# Side-chain chemistry of an antibody interface with a Prunus RGA2-like protein

A surface that mixes opposite charges is a difficult partner, because a side chain that complements one residue may repel its neighbour. The site studied here, on the Prunus disease resistance protein RGA2-like (possibly a single domain of it), poses this problem to an antibody Fv. All structures and binding effects are computed predictions, and none comes from experiment.

Target sequence: MVALPEWFQGAANTLQLLFIARCENLEALPEWLRSFISLTKLIIRGCQKLSSLPEGMRSLTSLRDLRIENCLGLERRCQRDIGEDWPKISHVPHVSFHLFD

Starting Fv: VH: EVQLQESGPSLVKPSQTLSLTCSVTGDSITRDLWSWIRKFPGNKLEYMGYIYSSGGTYYHPSLKSRISITRDTSKNQYYLQLNSVTTEDTATYYCARSYGLYWGQGTSVTVSS VL: DIVLTQSPATLSVTPGDSVSLSCRASQSVGKNLHWYQQKSHESPRLLIKYTSTSMSGIPSRFSGSGSGTDFTLSINSVETEDFGMYFCQQNRGNPLTFGGGTKLEIK

Modelled complex:
Amino acid sequence: MVALPEWFQGAANTLQLLFIARCENLEALPEWLRSFISLTKLIIRGCQKLSSLPEGMRSLTSLRDLRIENCLGLERRCQRDIGEDWPKISHVPHVSFHLFD
Amino acid sequence: EVQLQESGPSLVKPSQTLSLTCSVTGDSITRDLWSWIRKFPGNKLEYMGYIYSSGGTYYHPSLKSRISITRDTSKNQYYLQLNSVTTEDTATYYCARSYGLYWGQGTSVTVSS
Amino acid sequence: DIVLTQSPATLSVTPGDSVSLSCRASQSVGKNLHWYQQKSHESPRLLIKYTSTSMSGIPSRFSGSGSGTDFTLSINSVETEDFGMYFCQQNRGNPLTFGGGTKLEIK
Repeated sequence: MVALPEWFQGAANTLQLLFIARCENLEALPEWLRSFISLTKLIIRGCQKLSSLPEGMRSLTSLRDLRIENCLGLERRCQRDIGEDWPKISHVPHVSFHLFD
Repeated sequence: EVQLQESGPSLVKPSQTLSLTCSVTGDSITRDLWSWIRKFPGNKLEYMGYIYSSGGTYYHPSLKSRISITRDTSKNQYYLQLNSVTTEDTATYYCARSYGLYWGQGTSVTVSS
Repeated sequence: DIVLTQSPATLSVTPGDSVSLSCRASQSVGKNLHWYQQKSHESPRLLIKYTSTSMSGIPSRFSGSGSGTDFTLSINSVETEDFGMYFCQQNRGNPLTFGGGTKLEIK
């Protein structure tokens, strides 16, 4: 899967939890993610081709918990203060990373 | 302001375990990843490993069989344990926020009989 | 492991000279190449992140360039406080690695 299904956009106003897992060929999260204004928790796991977060992450002001697991490229880019994508998520109170073997 | 300070023995005998503490002030160790880095004589730097905000760890493959990085979140400290040391483990040991954004002062450790 | 080779090992210069320090990666690291300075009796300090982005408070005489496998740290008009060790570091892959360093010393 190179891109997320567009039917997710229909749930944008109400969805509070999004779990994106094992999307090994997914290269980018879509900018329409910005529409998920009620989202409080986002988990991205095992998406090894993701190399950046979309600018739309800045609009997720209800987001309280962002977990990045087994996504080495995103882990590097999202490190607090040093990562190039950190400004896109600096508003999120809890950002966590993990790398499983 | 984030500050890191290493502490522990400056001399350890071969085959023993090296144990170091990093005390962190000005930030919570649950918010980022935290590294142990060492500098050998001759100015070679090596990442030994890190502990993630989740509590999970990554270790350099050459050290994996004898290294442990742990933390105590109530003391805002994290720890290095290196088992079965040899003279080749003689180095200055640093703790650091993330991959090297802020560093401690470093602590010199000599492994000698 | 991604090996970073720094050259030259030592640069002897007079204050006011301009210099370039080289870092070559054994495989592409994209822009994930960072530069540290370590002066005598001090801890390393991050100078340049992601090839060319200067950290806050770093003098404008320091600049970084390159991509992929070949990277350069440039110092225009070296000042006496610039003498010390310079290391490149990659965070593209695990394990994270440093180059062997370049010593910048007074001639």

Numbering is sequential along each chain. Heavy and light chain residues carry the prefixes H: and L:, and unprefixed residues belong to the target. Glu75 and Arg76 adjoin in a helix, followed by a loop bearing Gln79, Arg80, Asp81, Ile82 and Glu84. A strand from His94 to His98 leads into Leu99.

## 1. H:L33M/H:Y52L/L:L96K

H:Leu33 in CDR-H1 rests against Gln79, and L:Leu96 in CDR-L3 grazes Arg76. H:Tyr52 in CDR-H2 hydrogen-bonds to Glu75 and lies against Phe97, His98 and Leu99. Predicted binding goes down sharply with these replacements. No reliable complex emerges. Losing the tyrosine's ring and hydroxyl is a plausible cause, although the changes cannot be separated.

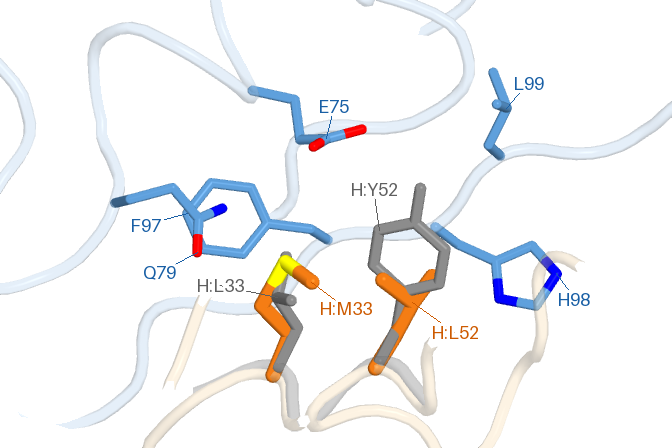
H:Y52L and H:L33M are laid onto the earlier pose near Glu75, Gln79 and Phe97, with old side chains gray, new ones orange and target residues blue. Only one of the repeated predictions is pictured each time, with dashes for its possible hydrogen bonds; only those that persist from model to model count as bonds in the text.

## 2. H:S53G/H:G56E/H:R97N

In CDR-H2, H:Ser53 and H:Gly56 only brush the strand. H:Arg97 in CDR-H3 pairs with Asp81 and bonds to the backbone of Arg80, despite their like charges. The result is a probable large impairment. The model cannot place the binder with confidence, perhaps partly because asparagine lacks arginine's reach and charge.

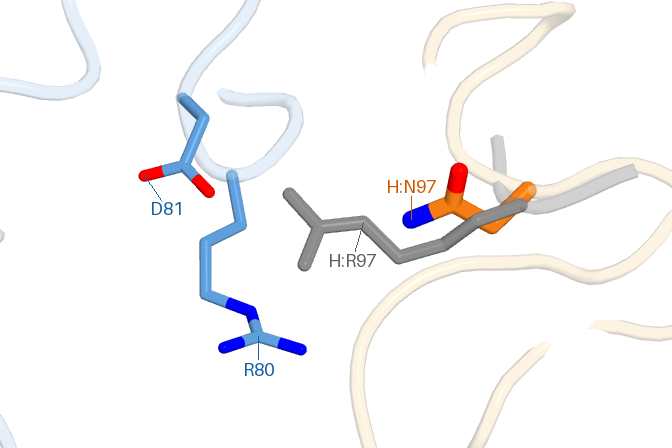
H:R97N is laid onto the earlier pose beside Arg80 and Asp81.

## 3. H:D32W/H:R97E/H:S98L

H:Asp32 in CDR-H1 forms a salt bridge with Arg80, H:Arg97 pairs with Asp81, and H:Ser98 hydrogen-bonds to Gln79. There is reason to expect that these replacements make binding much weaker. The binding mode becomes uncertain, possibly because each removes a polar partner of the target loop.

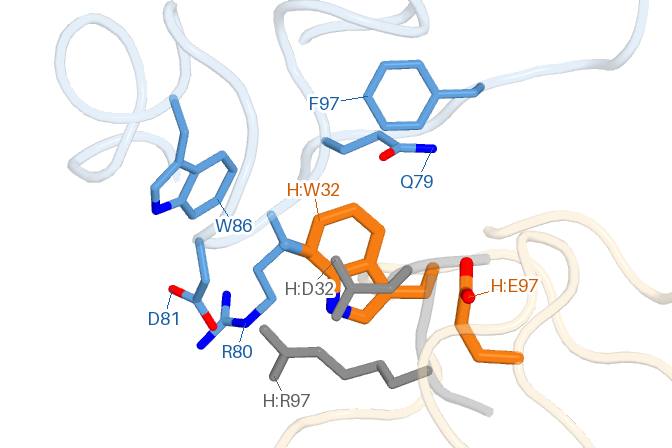
H:D32W and H:R97E are shown with Gln79, Arg80 and Asp81.

## 4. H:Y99E/L:Y50F

H:Tyr99 in CDR-H3 bonds to Glu75 and lies against Arg76 and Gln79. L:Tyr50 in CDR-L2 bonds to the Arg76 backbone and covers Gly83 and Glu84. Computationally, this binder performs comparably to the starting design, which is retained. H:Glu99 pairs with Arg76 and bonds to Gln79, while L:Phe50 still touches Glu84. The new polar contacts may offset those lost.

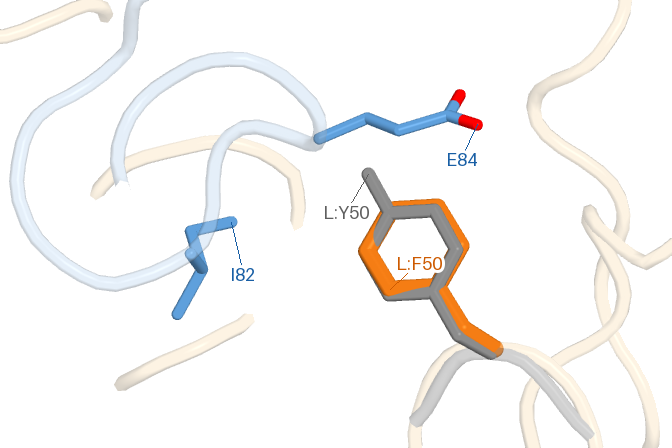
L:Y50F is shown near Ile82 and Glu84, with the old binder laid onto the new pose.

## 5. H:Y50R

H:Tyr50 in CDR-H2 makes only marginal contact with Arg76. With arginine here, predicted binding falls steeply. No dependable placement is found. Added positive charge near Arg76 may be costly in this background, but the contacts do not settle the cause.

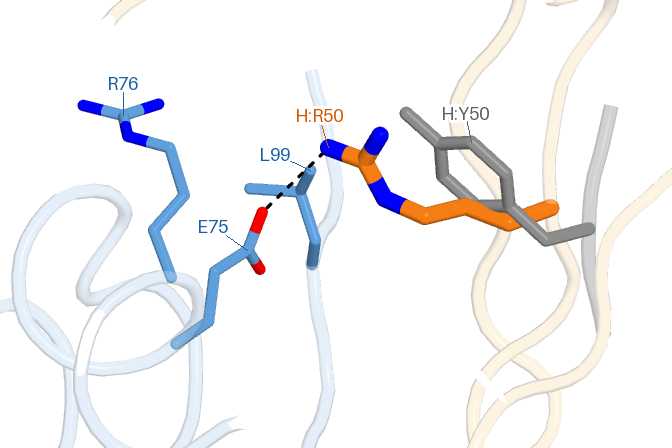
H:Y50R is shown with Glu75, Arg76 and Leu99.

## 6. L:Y50L

Leucine replaces L:Tyr50, the contact with Gly83, Glu84 and the Arg76 backbone. A severe impairment is probable. The complex is no longer well defined. Since phenylalanine is tolerated in design 4, albeit with another replacement, leucine's shorter, branched shape may matter more than the missing hydroxyl.

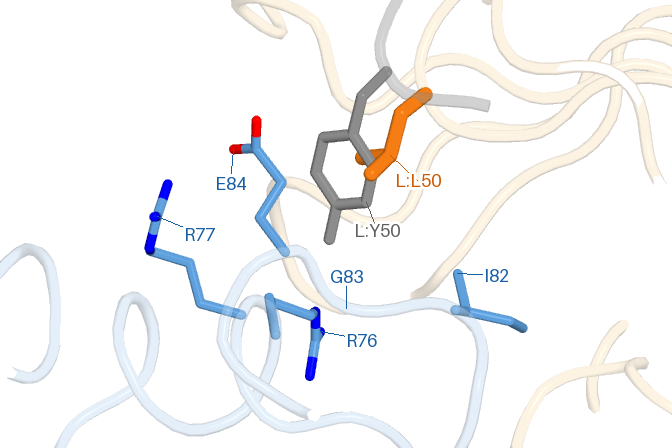
L:Y50L is shown with Arg76, Ile82, Gly83 and Glu84.

## 7. H:S98G/L:L96E

H:Ser98 hydrogen-bonds to Gln79, and L:Leu96 lies just within reach of Arg76. These replacements are expected to weaken binding greatly. No credible complex results. Glycine forfeits the hydroxyl, and glutamate may bury a charge where the antibody chains meet, so either could be responsible.

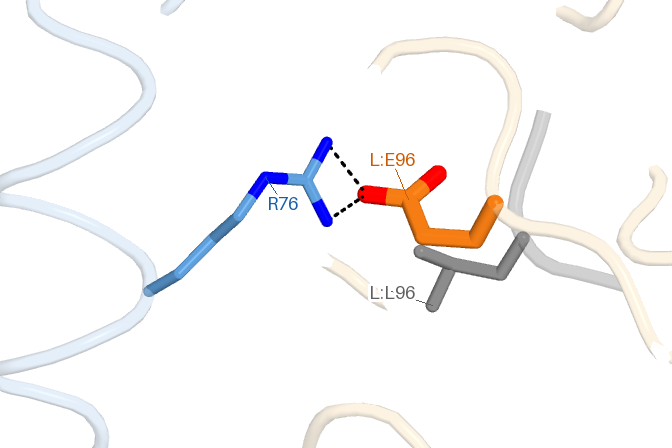
L:L96E is shown beside Arg76.

## 8. H:R31Y/H:Y50R

H:Arg31 in CDR-H1 presses against the like-charged Arg80, while H:Tyr50 skims Arg76. In the calculation, this binder compares favorably with the starting design and becomes the best design so far.

H:Tyr31 lies against His94 and Val95 and bonds to His94. H:Arg50 pairs with Glu75, although it remains near Arg76. H:Ser53 gains a backbone bond to Phe97, while H:Arg97 loses its salt bridge to Asp81. Because H:Y50R alone fares badly, relieving repulsion at Arg80 may be what lets the new arginine find its partner. H:R31Y is not tested alone.

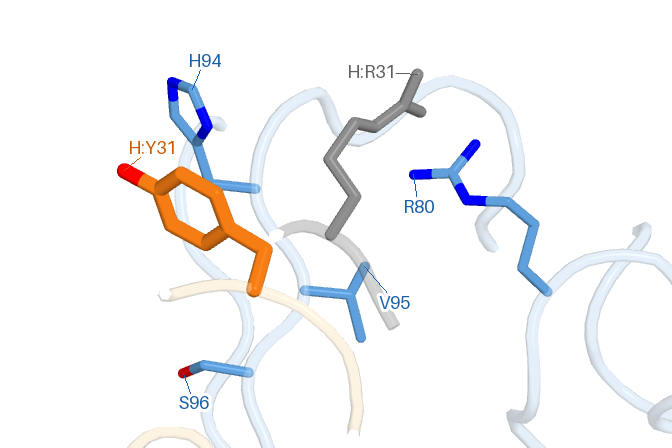
H:R31Y is shown with Arg80, His94, Val95 and Ser96.

## 9. H:D32G

H:Asp32 now combines its Arg80 salt bridge with a backbone bond to Val95. Modelled binding drops steeply with glycine. The binder has no well-supported position, which suggests that the carboxylate, or the backbone restraint that glycine removes, helps anchor CDR-H1.

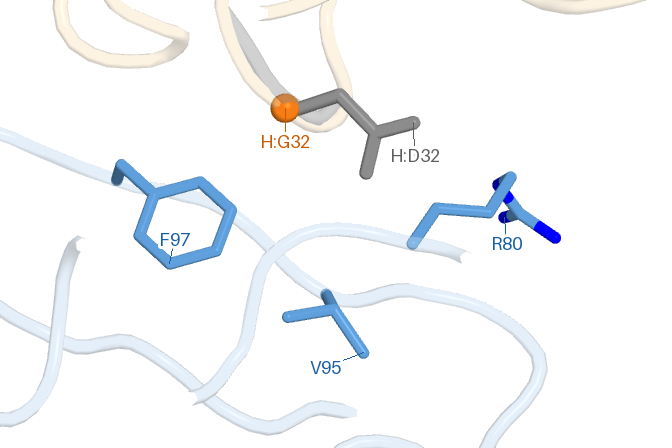
H:D32G is laid onto the earlier pose near Arg80, Val95 and Phe97.

## 10. H:Y99R/H:L101I

In CDR-H3, H:Tyr99 contacts Glu75, Arg76 and Gln79, and H:Leu101 lies along Arg80, Asp81 and Ile82. The probable effect is a major impairment. The model settles on no reliable arrangement. Arginine may repel Arg76, with which glutamate pairs in design 4, although isoleucine's branching could also disturb the fit.

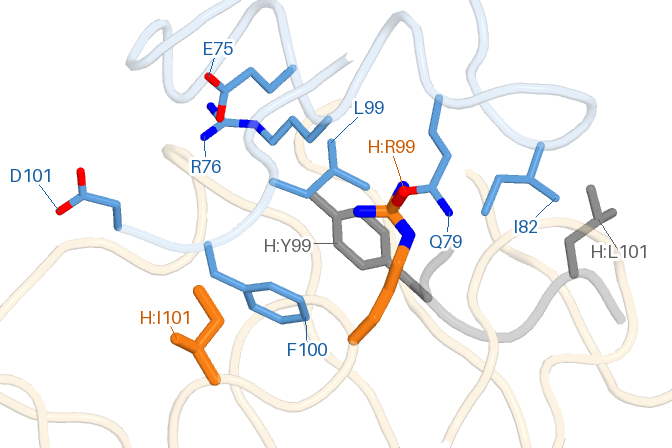
H:Y99R and H:L101I are shown with Glu75, Arg76, Gln79 and Ile82.

## 11. H:Y52F

This replacement removes only the hydroxyl of H:Tyr52, which bonds to Glu75 while the ring meets Phe97, His98 and Leu99. There is reason to expect much weaker binding. Confidence in the complex is lost, implying that hydrophobic contact alone is insufficient here.

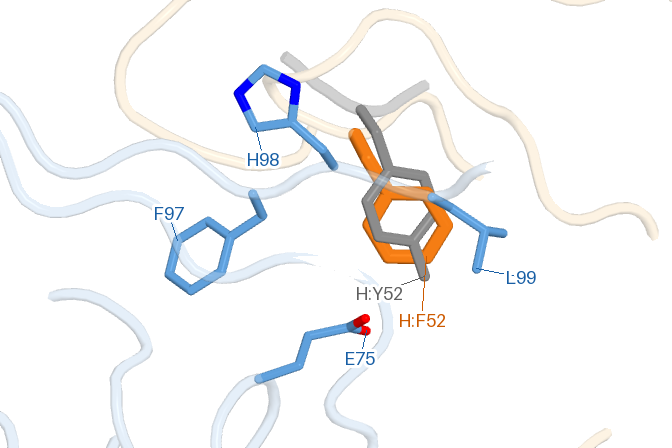
H:Y52F is laid onto the earlier pose among Glu75, Phe97, His98 and Leu99.

## 12. H:S54G/H:G56S/L:R92E

H:Ser54 in CDR-H2 touches His98 and Phe100 and bonds to the Leu99 backbone. H:Gly56 grazes Leu99, and L:Arg92 in CDR-L3 grazes Arg76. Computationally, this binder far surpasses design 8 and is carried forward.

H:Ser56 takes over the bond to Leu99 and rests against it, while H:Gly54 makes little contact. L:Glu92 bonds to Arg76 through its backbone. A better-placed serine and the removal of positive charge near Arg76 may both contribute.

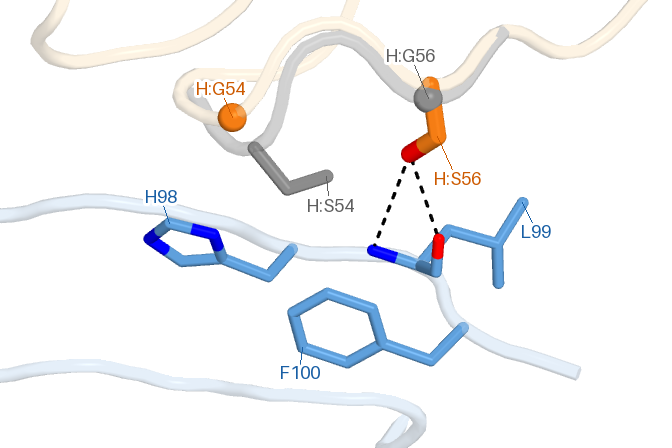
H:S54G and H:G56S are shown with His98, Leu99 and Phe100.

## 13. L:Y50R

L:Tyr50 at this stage lies against Gly83 and Glu84. With arginine, predicted binding goes up, giving a new best design so far.

L:Arg50 keeps those contacts and bonds to the Ile82 backbone. Nearby, L:Glu92 gains a salt bridge to Arg76, against which L:Asn32 and L:Asn91 now pack, although H:Ser56 loses its packing with Leu99. Arginine's flat end may cover the loop as a ring does and leucine cannot, while its charge suits the acidic surroundings.

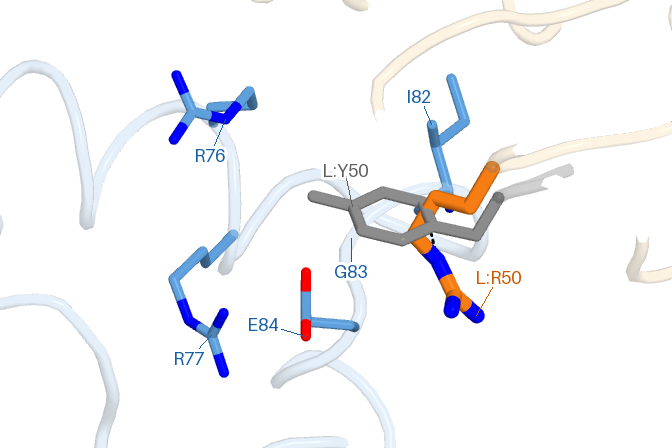
L:Y50R is shown with Arg76, Ile82, Gly83 and Glu84.

## 14. H:Y31R/L:R50Y/L:E92K

H:Tyr31 covers His94 and Val95, L:Arg50 bonds to the Ile82 backbone, and L:Glu92 pairs with Arg76. A large impairment is probable. H:Arg31 again sits near Arg80, L:Tyr50 bonds to the Arg76 backbone instead of Ile82, and L:Lys92 hardly reaches Arg76. Positive charges facing the target's arginines likely add to the cost of undoing design 13.

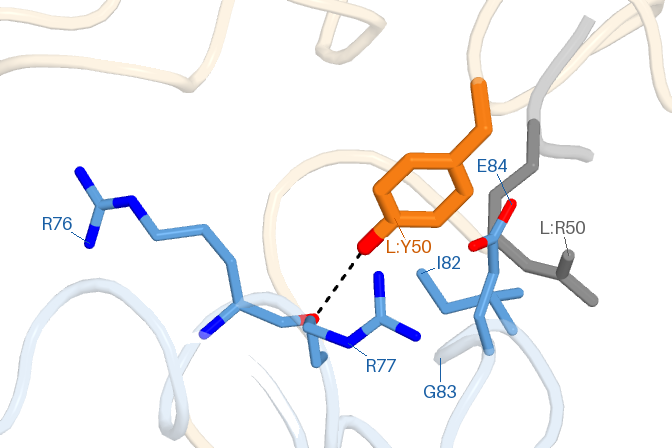
L:R50Y is shown with Arg76, Ile82, Gly83 and Glu84.

## 15. H:L33P/H:S98Y

H:Leu33 now fits against Glu75, Gln79 and Phe97, and H:Ser98 bonds to Gln79. These replacements are expected to make binding far weaker. No trustworthy complex is obtained. Proline may distort CDR-H1, and tyrosine may be too large for the serine's place.

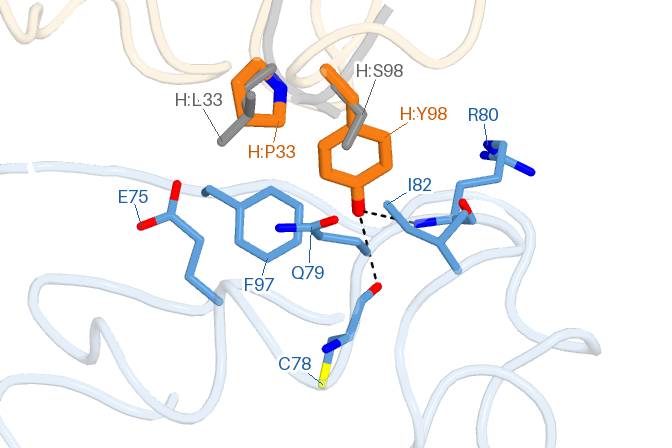
H:S98Y and H:L33P are shown with Glu75, Gln79, Arg80 and Phe97.

## 16. H:Y52R/L:K49R

H:Tyr52 bridges Glu75 and the strand, while L:Lys49 in the framework bonds to the Asp81 backbone and touches Ile82. The computed comparison with design 13 is unfavorable.

L:Arg49 keeps the lysine's contacts. H:Arg52 pairs with Glu75 but loses His98, and H:Arg50 loses its own salt bridge to Glu75. The arginines may compete for that carboxylate, a cost that small gains elsewhere apparently do not repay.

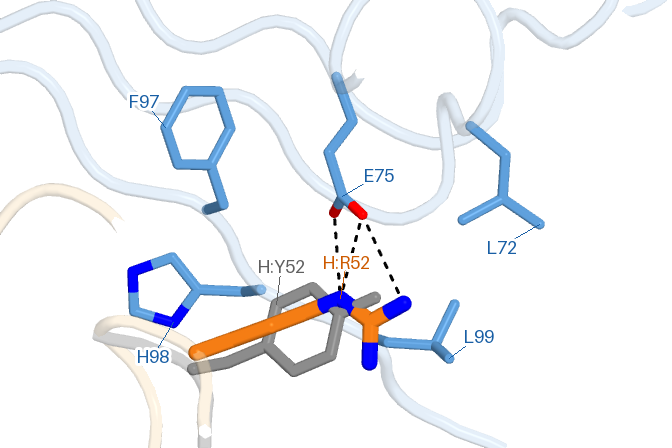
H:Y52R is shown with Glu75, Phe97, His98 and Leu99.

## What the predictions favor

Design 13 is the best overall, with a confidently modelled interface and predicted binding far better than at the start. It carries H:R31Y/H:Y50R/H:S54G/H:G56S/L:Y50R/L:R92E.

Final Fv: VH: EVQLQESGPSLVKPSQTLSLTCSVTGDSITYDLWSWIRKFPGNKLEYMGRIYSGGSTYYHPSLKSRISITRDTSKNQYYLQLNSVTTEDTATYYCARSYGLYWGQGTSVTVSS VL: DIVLTQSPATLSVTPGDSVSLSCRASQSVGKNLHWYQQKSHESPRLLIKRTSTSMSGIPSRFSGSGSGTDFTLSINSVETEDFGMYFCQQNEGNPLTFGGGTKLEIK

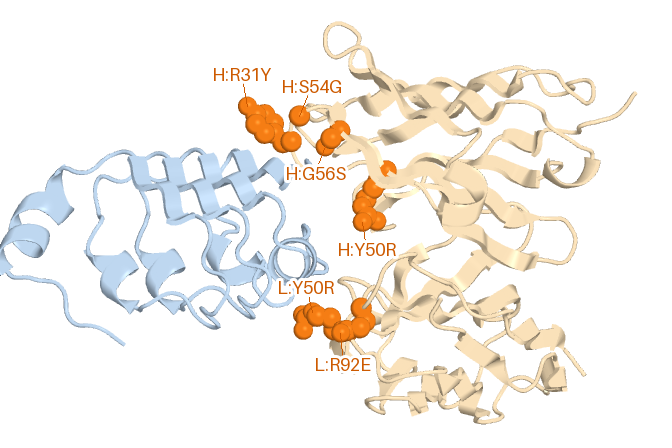
The final complex is shown with the target pale blue, the binder pale orange and side chains that differ from the start as orange spheres.

The predictions favor matching each target charge locally. Arg80 takes the carboxylate of H:Asp32, and Arg76 that of L:Glu92. Glu75 takes the hydroxyl of H:Tyr52 and the charge of H:Arg50, the latter favored only in company with H:Tyr31 against His94 and Val95. The loop from Ile82 to Glu84 suits L:Arg50, with its long reach and hydrogen-bond donors.

Small polar side chains, H:Ser53 and H:Ser56, meet the backbone at Phe97 and Leu99. H:Leu33, H:Arg97, H:Ser98, H:Tyr99 and H:Leu101 complete the contact with the helix and loop, though none is tested alone.

The models disfavor glycine in place of H:Asp32, leucine at L:50, and every tested substitute for H:Tyr52. Less certainly, they caution against positive side chains at H:31, H:99 and L:92, where the target presents its own arginines.